How can a small helical protein grip a surface where positive charges, tyrosine rings and exposed backbone lie side by side? That was the problem posed by this site on the Laminin G-like domain of human Slit homolog 2 protein, formed from strands and neighbouring loops.

Target sequence: VSVNFINKESYLQIPSAKVRPQTNITLQIATDEDSGILLYKGDKDHIAVELYRGRVRASYDTGSHPASAIYSVETINDGNFHIVELLALDQSLSLSVDGGNPKIITNLSKQSTLNFDSPLYVGGMPGKSNVASLRQAPGQNGTSFHGCIRNLYINSELQDFQKVPMQTGILPGC

Starting 66-residue minibinder: NAREEIIELFKEIIEIAIEDGAEANLEQLLKQYAEDWISKGGKAVDSAKDFEDVKNEAYLEVKESQ

Predicted structure:
């Protein structure tokens, strides 16, 4: 089941109960854009996956500087579907793109300090959220994803977009 | 050549991470890119000393381009 994120305010909100500290998320995305939010979990302290200059960026940000991020070797904004897999364990974050070898950062602060009650946002965030703004650099972060998402799995459970209670700017089918 | 290719990869990632303010685990990530390179038959990085040399050269090139 695929969905089209059609504008700059598009997003899905997945309840926190489906997303545990040990979280395996897989999705397929297709886009021509070089930036956009794919996944966001937390408040000011957060885990995020986004497009950044056409690459997949997975990050863990606890207010420490410099922050921790993984960048895909590949750019994926070529209009074709690409597979993105995130594994968030207690003190590590792992990113794989198109079945490639995972890239892993370890020795992170414990993810148990993230707000467990925060939802998982997909493709964007509501404008009135209390969540701290994503970093904005000229032409890069902080915009909603524009494109298609399909095959969203959370902990091996396929998500039914018709059953997601909070969604906006989403059309079924690509 | 292989050495120049991996230096360019490191340079791109270093530039992005610096711009992004996301350097905390950058060296850990660069090691993994080197391991991928080796697994694909690349021979430019096959020891800890090679890794340090490639990494330092990439950082120098990023600094010089700023």
């Amino acid at each position: 089941v695929s969905v089209n994120f059609i504008n700059k305010e598009s997003y899905l909100q997945i309840p926190s109960a489906k997303v545990r500290p040990q979280t395996n998320i897989t999705l397929q995305i297709a886009t021509d854009e070089d930036s956009g939010i794919l996944l966001y979990k937390g408040d000011k302290d957060h885990i995020a996956v986004e497009l950044y200059r056409g690459r997949v960026r997975a990050s863990y940000d606890t207010g420490s500087h410099p922050a921790s991020a993984i960048y895909s070797v590949e750019t994926i904004n070529d209009g074709n579907f690409h597979i993105v897999e995130l594994l968030a364990l207690d003190q590590s974050l792992s990113l794989s793109v198109d079945g490639g070898n995972p890239k892993i950062i370890t020795n992170l602060s414990k993810q148990s300090t993230l707000n467990f009650d925060s939802p998982l946002y997909v493709g964007g965030m509501p404008g009135k959220s209390n969540v701290a703004s994503l970093r904005q650099a000229p032409g890069q972060n902080g915009t909603s994803f524009h494109g298609c998402i399909r095959n969203l799995y959370i902990n091996s459970e396929l998500q039914d977009f018709q059953k997601v209670p909070m969604q906006t700017g989403i059309l079924p089918g690509c | 050549n292989a050495r120049e290719e991996i230096i360019e990869l490191f340079k791109e990632i270093i530039e992005i991470a610096i711009e992004d303010g996301a350097e905390a685990n950058l060296e850990q990530l660069l090691k993994q890119y080197a391991e991928d390179w080796i697994s694909k038959g690349g021979k430019a990085v096959d020891s800890a000393k090679d890794f340090e040399d490639v990494k330092n050269e990439a950082y120098l090139e990023v600094k010089e381009s700023q």

All structures and effects here came from computing and comparing predicted complexes, not from measurement. Each mutant was built on the best design so far, the incumbent, and its substitutions were kept only if it did better. Substituted residues always belong to the binder, and the partners they touch belong to the target.

## Mutant 1

The first mutant combined p.Gly21Glu, in the loop after helix 1, with p.Gln32Ser and p.Asp36Glu in helix 2. Gly21 had shared a backbone hydrogen bond with target Ala67. Gln32 had touched Lys103 and bonded to the Ile104 backbone, while Asp36 had engaged Asn101 and Lys103.

There was reason to expect weaker binding. Glu21 formed a salt bridge with Arg135 and Glu36 kept one with Lys103, but the hydrogen bonds to Ala67, Ile104 and Asn101 disappeared. The added charge pairing apparently could not repay those losses.

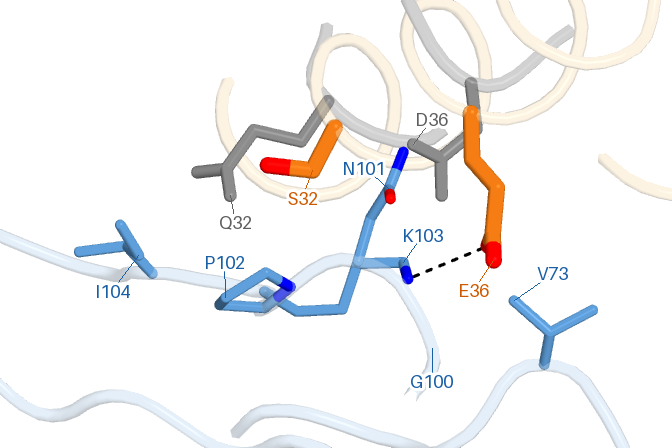
Binder p.Asp36Glu and p.Gln32Ser, with old side chains gray and new ones orange, beside target Asn101, Lys103 and Ile104 in blue. Only one of the repeated predictions is pictured each time, with dashes for its possible hydrogen bonds; the text goes by what most predictions agree on, which may be fewer bonds.

## Mutant 2

Here p.Gly21Glu and p.Gln32Ser were joined by p.Ala22Lys, replacing a loop alanine that had rested against target Ala67.

Predicted affinity decreased relative to the incumbent. The bonds to Ala67 and Ile104 survived this time, and Lys22 hydrogen-bonded to Gly139 and Gln140. However, its positive charge lay near target Arg57, and Ser32 lacked glutamine's packing. Either could have contributed.

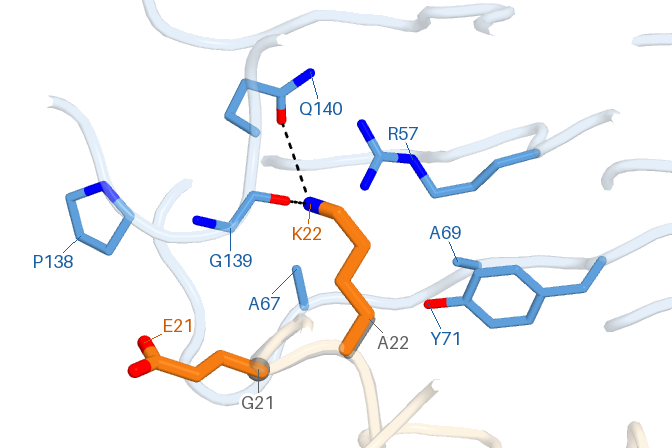
Binder p.Ala22Lys and p.Gly21Glu near target Arg57, Ala67 and Gln140.

## Mutant 3

This mutant carried p.Asp20Glu, p.Glu23Tyr and p.Leu29Tyr. Asp20, ending helix 1, had engaged target Tyr52, Arg57, Tyr71 and Arg135. Loop residue Glu23 had grazed Pro66 and Ala67, and Leu29 in helix 2 had leaned on Ile70 and Lys103.

Together they likely made a much looser binder. The binder shifted: Glu20 held only Arg57 and Tyr71, Tyr23 found no lasting partner, and Tyr29 bonded to the Ala67 backbone. The larger side chains at 20 and 29 may not have fitted the original arrangement.

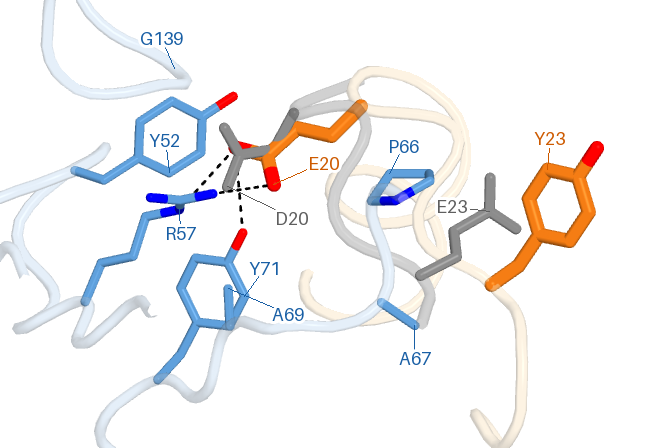
Binder p.Asp20Glu and p.Glu23Tyr with target Arg57, Ala67 and Tyr71.

## Mutant 4

Next came p.Glu19Asp, p.Ala24Gly and p.Lys63Ala. Glu19 in helix 1 had paired with target Arg53, and loop residue Ala24 had touched Pro66. Binder Lys63, in helix 3, had no regular partner.

Carrying these, the binder formed a stronger predicted interaction, and all three were kept. Asp19 retained the salt bridge, packed against Arg53 and hydrogen-bonded to Tyr52, while Gly24 bonded backbone to backbone with Ala67. A shorter acid and a more pliable loop may have allowed a closer fit.

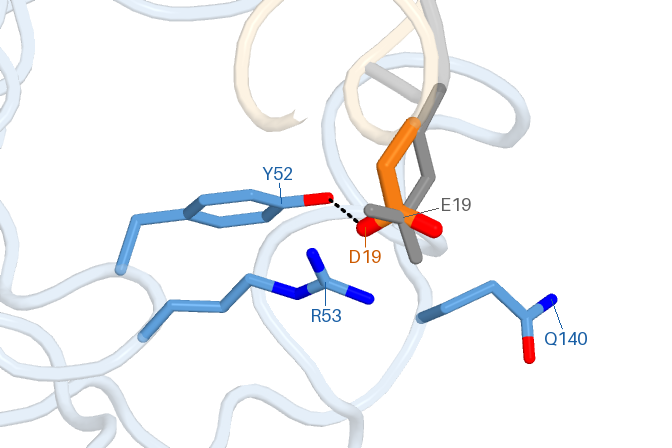
Binder p.Glu19Asp beside target Tyr52 and Arg53.

## Mutant 5

The reversions p.Asp19Glu and p.Gly24Ala, facing target Arg53 and Ala67, were combined with p.Ser39Ala. Ser39 in helix 2 had hydrogen-bonded to Asn101.

The model estimated that this diminished binding. Glu19 kept its polar contacts but no longer packed against Arg53, Ala24 kept the Ala67 bond, and Ala39 let go of Asn101. A poorer fit at 19 or the missing serine hydroxyl could have been responsible, though neither was isolated.

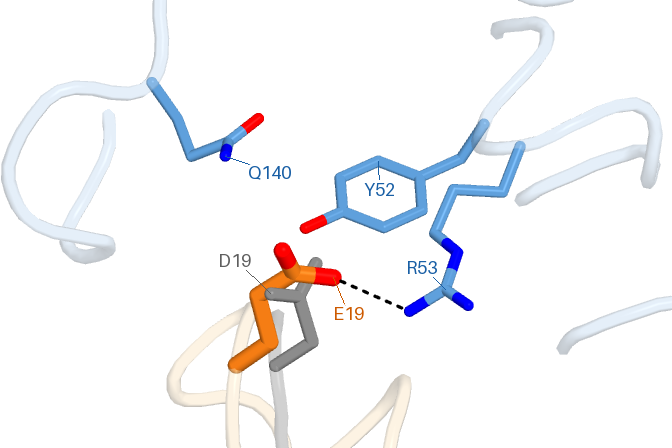
Binder p.Asp19Glu with target Tyr52, Arg53 and Gln140.

## Mutant 6

The substitutions were p.Ile16Glu and p.Ala22Gln. Ile16 in helix 1 had nestled among target Tyr52, Arg53 and Tyr71, and Ala22 had met Ala67.

There was reason to expect far weaker binding. In a displaced pose, Glu16 paired with Arg57 and Arg135, and Gln22 bonded to the Pro66 and Ala67 backbone. Binder Glu12 and Asp19 lost their bridges to Arg55 and Arg53. Charging a hydrophobic position plausibly drew the helix out of register.

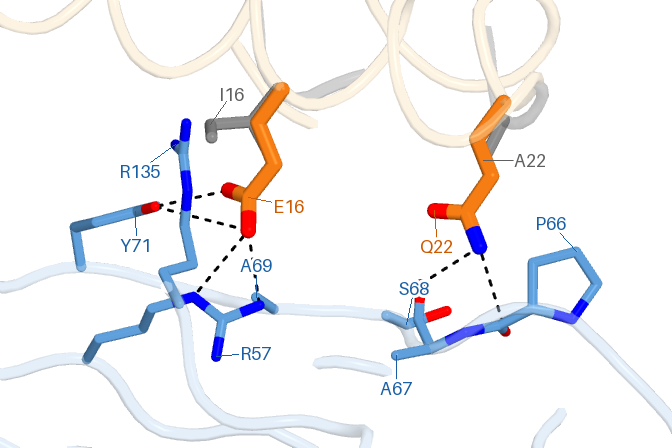
Binder p.Ile16Glu and p.Ala22Gln near target Arg57, Pro66 and Arg135, with the earlier binder overlaid on the mutant's pose.

## Mutant 7

This mutant paired p.Ile13Met with p.Asp46Glu. Ile13 in helix 1 had lain against target Arg55, whereas loop residue Asp46 had made no persistent contact.

Computed affinity increased, and both substitutions entered the incumbent. Met13 still lay against Arg55, Glu46 remained unengaged, and binder Gly21 lost its bond to Ala67. Flexible methionine may have suited the arginine's hydrocarbon stem, but the contacts did not explain the gain.

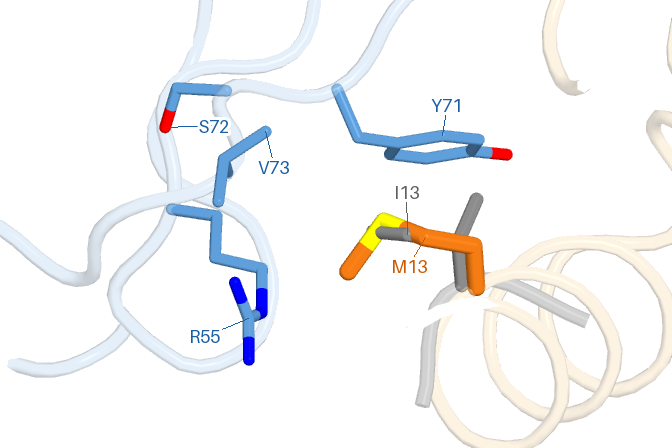
Binder p.Ile13Met near target Arg55, Tyr71 and Val73.

## Mutant 8

Here p.Met13His accompanied p.Glu27Asp and p.Gln32Met. Met13 had touched target Arg55, Gln32 had held Lys103 and the Ile104 backbone, and Glu27 in helix 2 had no stable partner.

The combination likely left the binder far looser than the incumbent. It could not be placed reliably on the target, so no new contacts could be read. Methionine's inability to replace glutamine's hydrogen bond was one possible cause.

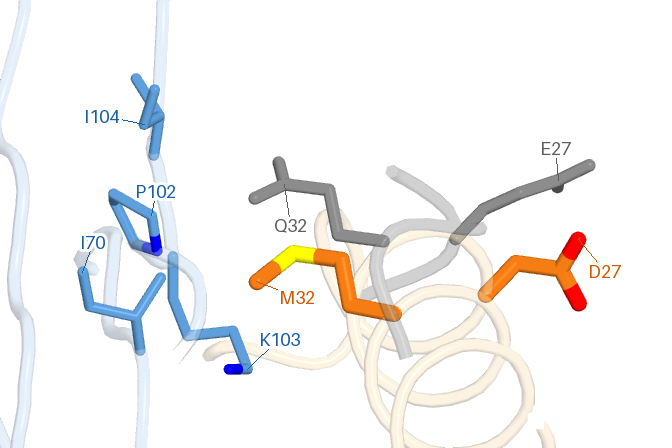
Binder p.Gln32Met and p.Glu27Asp with target Lys103 and Ile104.

## Mutant 9

Polar side chains became hydrophobic in p.Asn25Met, p.Gln32Val and p.Asp36Ile. Loop residue Asn25 had bonded to the backbone of target Ala69, Gln32 to that of Ile104, and Asp36 had engaged Asn101 and Lys103.

With these, the modelled interaction was much weaker than the incumbent's, and no trustworthy arrangement emerged. None of the new side chains could supply the former hydrogen bonds or salt bridge, suggesting that these polar groups collectively helped locate the binder.

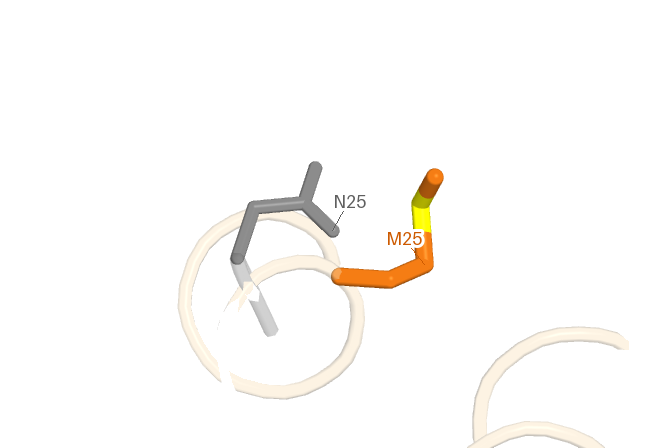
Binder p.Asn25Met, with the earlier binder overlaid on the mutant's pose and no target residues drawn.

## Mutant 10

This mutant carried p.Gly24Ala and p.Leu29Gln. Gly24 had bonded to the backbone of target Ala67, and Leu29 had packed against Ile70.

By the model's estimate, binding diminished. Ala24 touched Pro66 but lacked the backbone bond, while Gln29 still met Ile70. The added methyl group may have disturbed the loop, and a polar amide was probably a poorer neighbour for isoleucine.

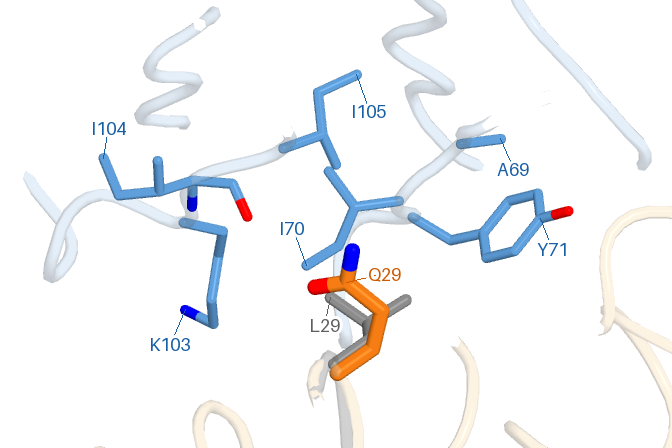
Binder p.Leu29Gln near target Ile70, Lys103 and Ile105.

## Mutant 11

Next were p.Glu15Tyr, p.Ile16Val and p.Ser39His. Glu15 in helix 1 had only brushed target Arg53. Ile16 had contacted Tyr52, Arg53, Arg55 and Tyr71, and Ser39 had bonded to Asn101.

Weaker binding was to be expected from this set. Val16 reached the tyrosines but neither arginine, while Tyr15 and His39 made only glancing contact. Valine may have been too short to fill the space, although the lost Asn101 bond offered another explanation.

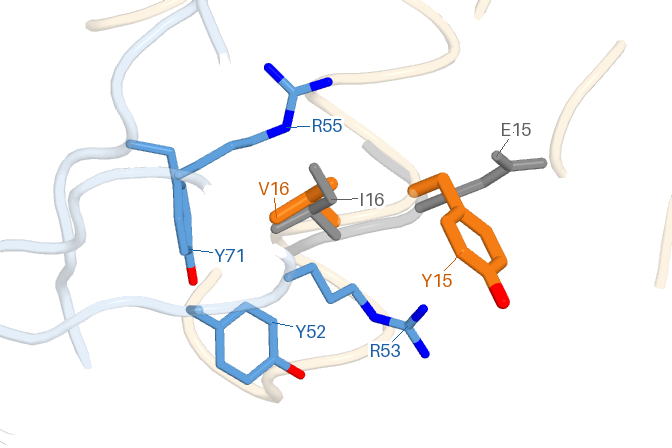
Binder p.Ile16Val and p.Glu15Tyr with target Tyr52, Arg53, Arg55 and Tyr71.

## Mutant 12

This mutant combined p.Ile16Leu, p.Asn25Phe and p.Tyr33Trp. Ile16 had occupied the same tyrosine and arginine patch, and Asn25 had met target Ser68 and Ala69. Tyr33 in helix 2 had bonded to the Tyr71 backbone while touching Val73 and Lys103.

Predicted affinity fell sharply against the incumbent. The binder moved, with Leu16 touching only the tyrosines and Phe25 resting on Ala67. Trp33 kept the backbone bond but exchanged Lys103 for Ser72. The bulkier rings may have forced this repositioning.

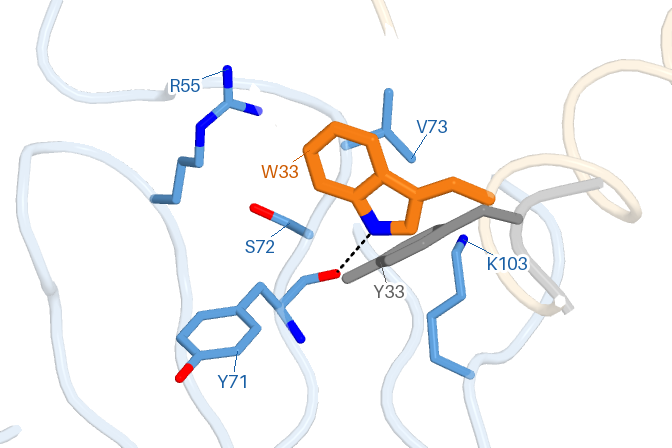
Binder p.Tyr33Trp with target Tyr71, Ser72, Val73 and Lys103.

## Mutant 13

Helix 2 received p.Glu27Asp, p.Gln28Glu and p.Ser39Ala. Glu27 had been unengaged, Gln28 had skimmed target Thr106, and Ser39 had bonded to Asn101.

The result was likely a looser binder. Glu28 gained a hydrogen bond to Thr106, but neither Asp27 nor Ala39 held the target, and binder Met13 slipped off Arg55. As in mutants 5 and 11, removal of the serine's bond was a plausible cost.

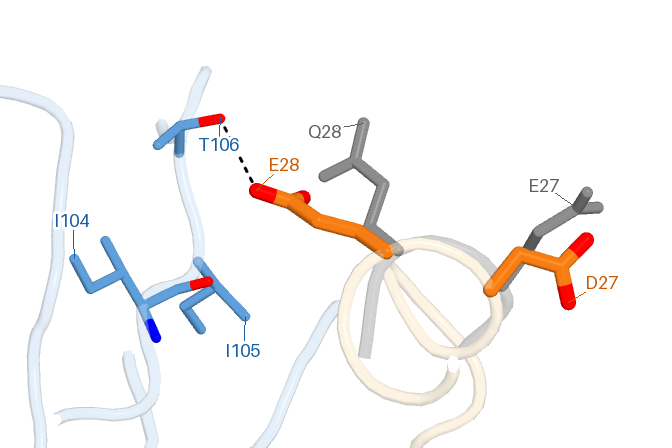
Binder p.Gln28Glu and p.Glu27Asp near target Ile105 and Thr106.

## Mutant 14

The substitutions were p.Ile18Gln, p.Glu23Thr and p.Glu64Ala. Glu23 had by now formed a backbone hydrogen bond with target Ala67. Binder Ile18 and Glu64, in helices 1 and 3, had no lasting partners.

So altered, the binder formed a slightly stronger predicted interaction, and all three were carried forward. Thr23 kept the backbone bond and the others stayed unengaged, so the contacts left this small gain unexplained.

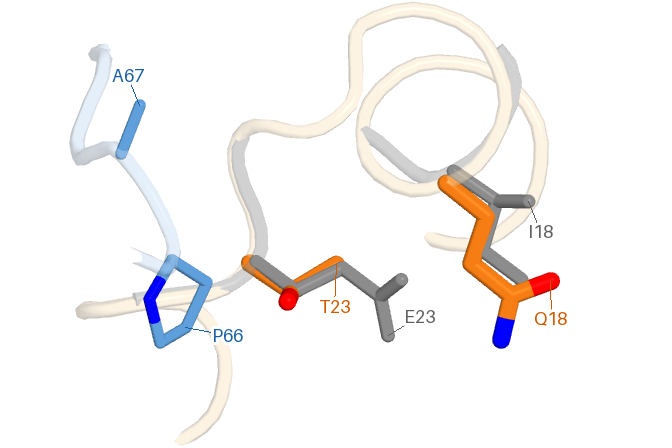
Binder p.Glu23Thr and p.Ile18Gln with target Pro66 and Ala67.

## Mutant 15

Here p.Asp19Glu was paired with p.Thr23Leu. Asp19 had bridged to target Arg53, and Thr23 had bonded to Ala67.

The model estimated a loss of binding. Both interactions persisted, but binder Asn25 released Ser68 and Ala69, as it had in mutant 5. The longer acid may have nudged the neighbouring loop, although it was never tested alone.

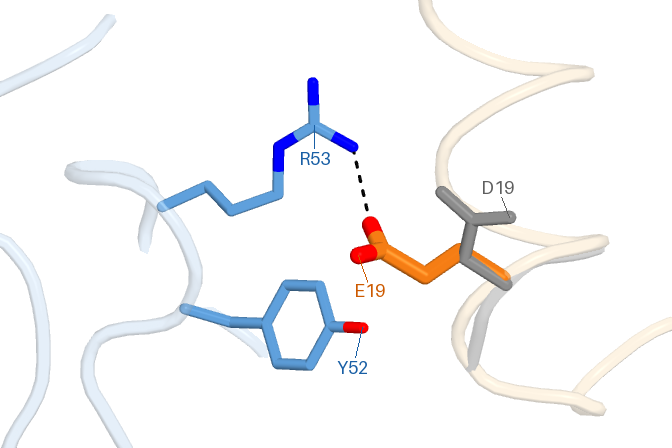
Binder p.Asp19Glu beside target Tyr52 and Arg53.

## Mutant 16

Helix 1 received p.Met13Trp and p.Ile16Gln. Both old residues had packed against target Arg55, and Ile16 also against Tyr52 and Tyr71.

There was reason to expect that the pair weakened binding. Trp13 made no sustained contact, and Gln16 touched only the tyrosines. Losing the hydrophobic packing around Arg55 was a likely contributor.

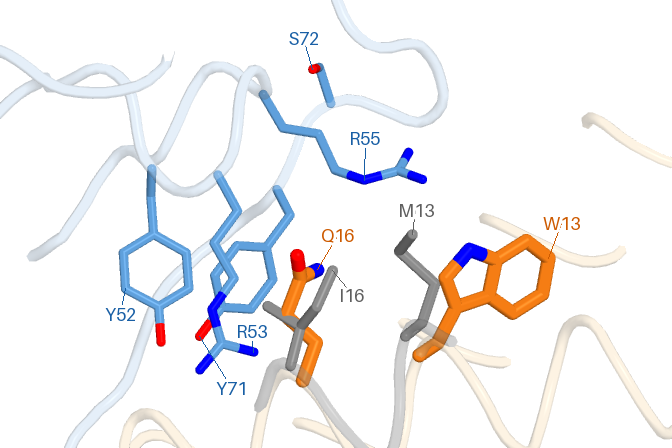
Binder p.Ile16Gln and p.Met13Trp with target Tyr52, Arg55 and Tyr71.

## What the predictions favored

The best design overall was mutant 14, predicted to bind far better than the start. It had accumulated p.Ile13Met, p.Ile18Gln, p.Glu19Asp, p.Glu23Thr, p.Ala24Gly, p.Asp46Glu, p.Lys63Ala and p.Glu64Ala, and its interface was modelled with confidence.

Final sequence: NAREEIIELFKEMIEIAQDDGATGNLEQLLKQYAEDWISKGGKAVESAKDFEDVKNEAYLEVAASQ

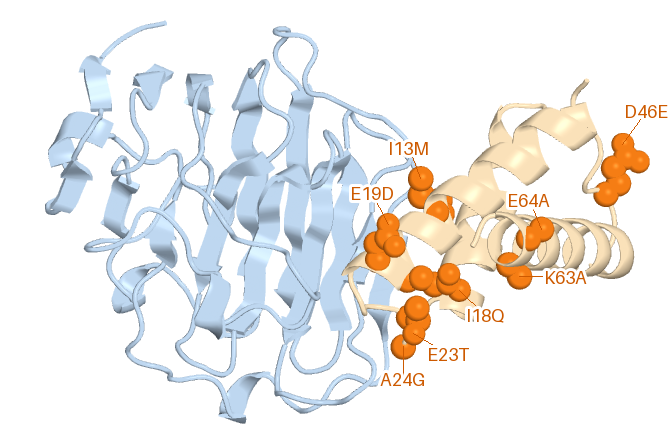
The final complex, with the target pale blue, the binder pale orange and side chains that differ from the start as orange spheres.

On binder helix 1, the predictions favored acids around a hydrophobic centre. Glu12 paired with target Arg55, Asp19 with Arg53, and Asp20 with Arg57 and Arg135. Between them, Met13 and Ile16 covered Arg55, with Ile16 also meeting Tyr52 and Tyr71.

In the loop, they favored small residues at 22 and 24, backbone bonding to target Ala67, and the Asn25 amide beside Ala69. Helix 2 did best with aliphatic Leu29 against Ile70, Gln32 and Tyr33 bonding to target backbone, Asp36 pairing with Lys103, and Ser39 reaching Asn101.

Because substitutions came in groups, individual warnings remained inferences. The predictions argued against longer acids at 19 and 20, replacing Ile16, lysine at 22, rings at 13, 25 or 29, and stripping the polar groups from 25, 32, 36 and 39.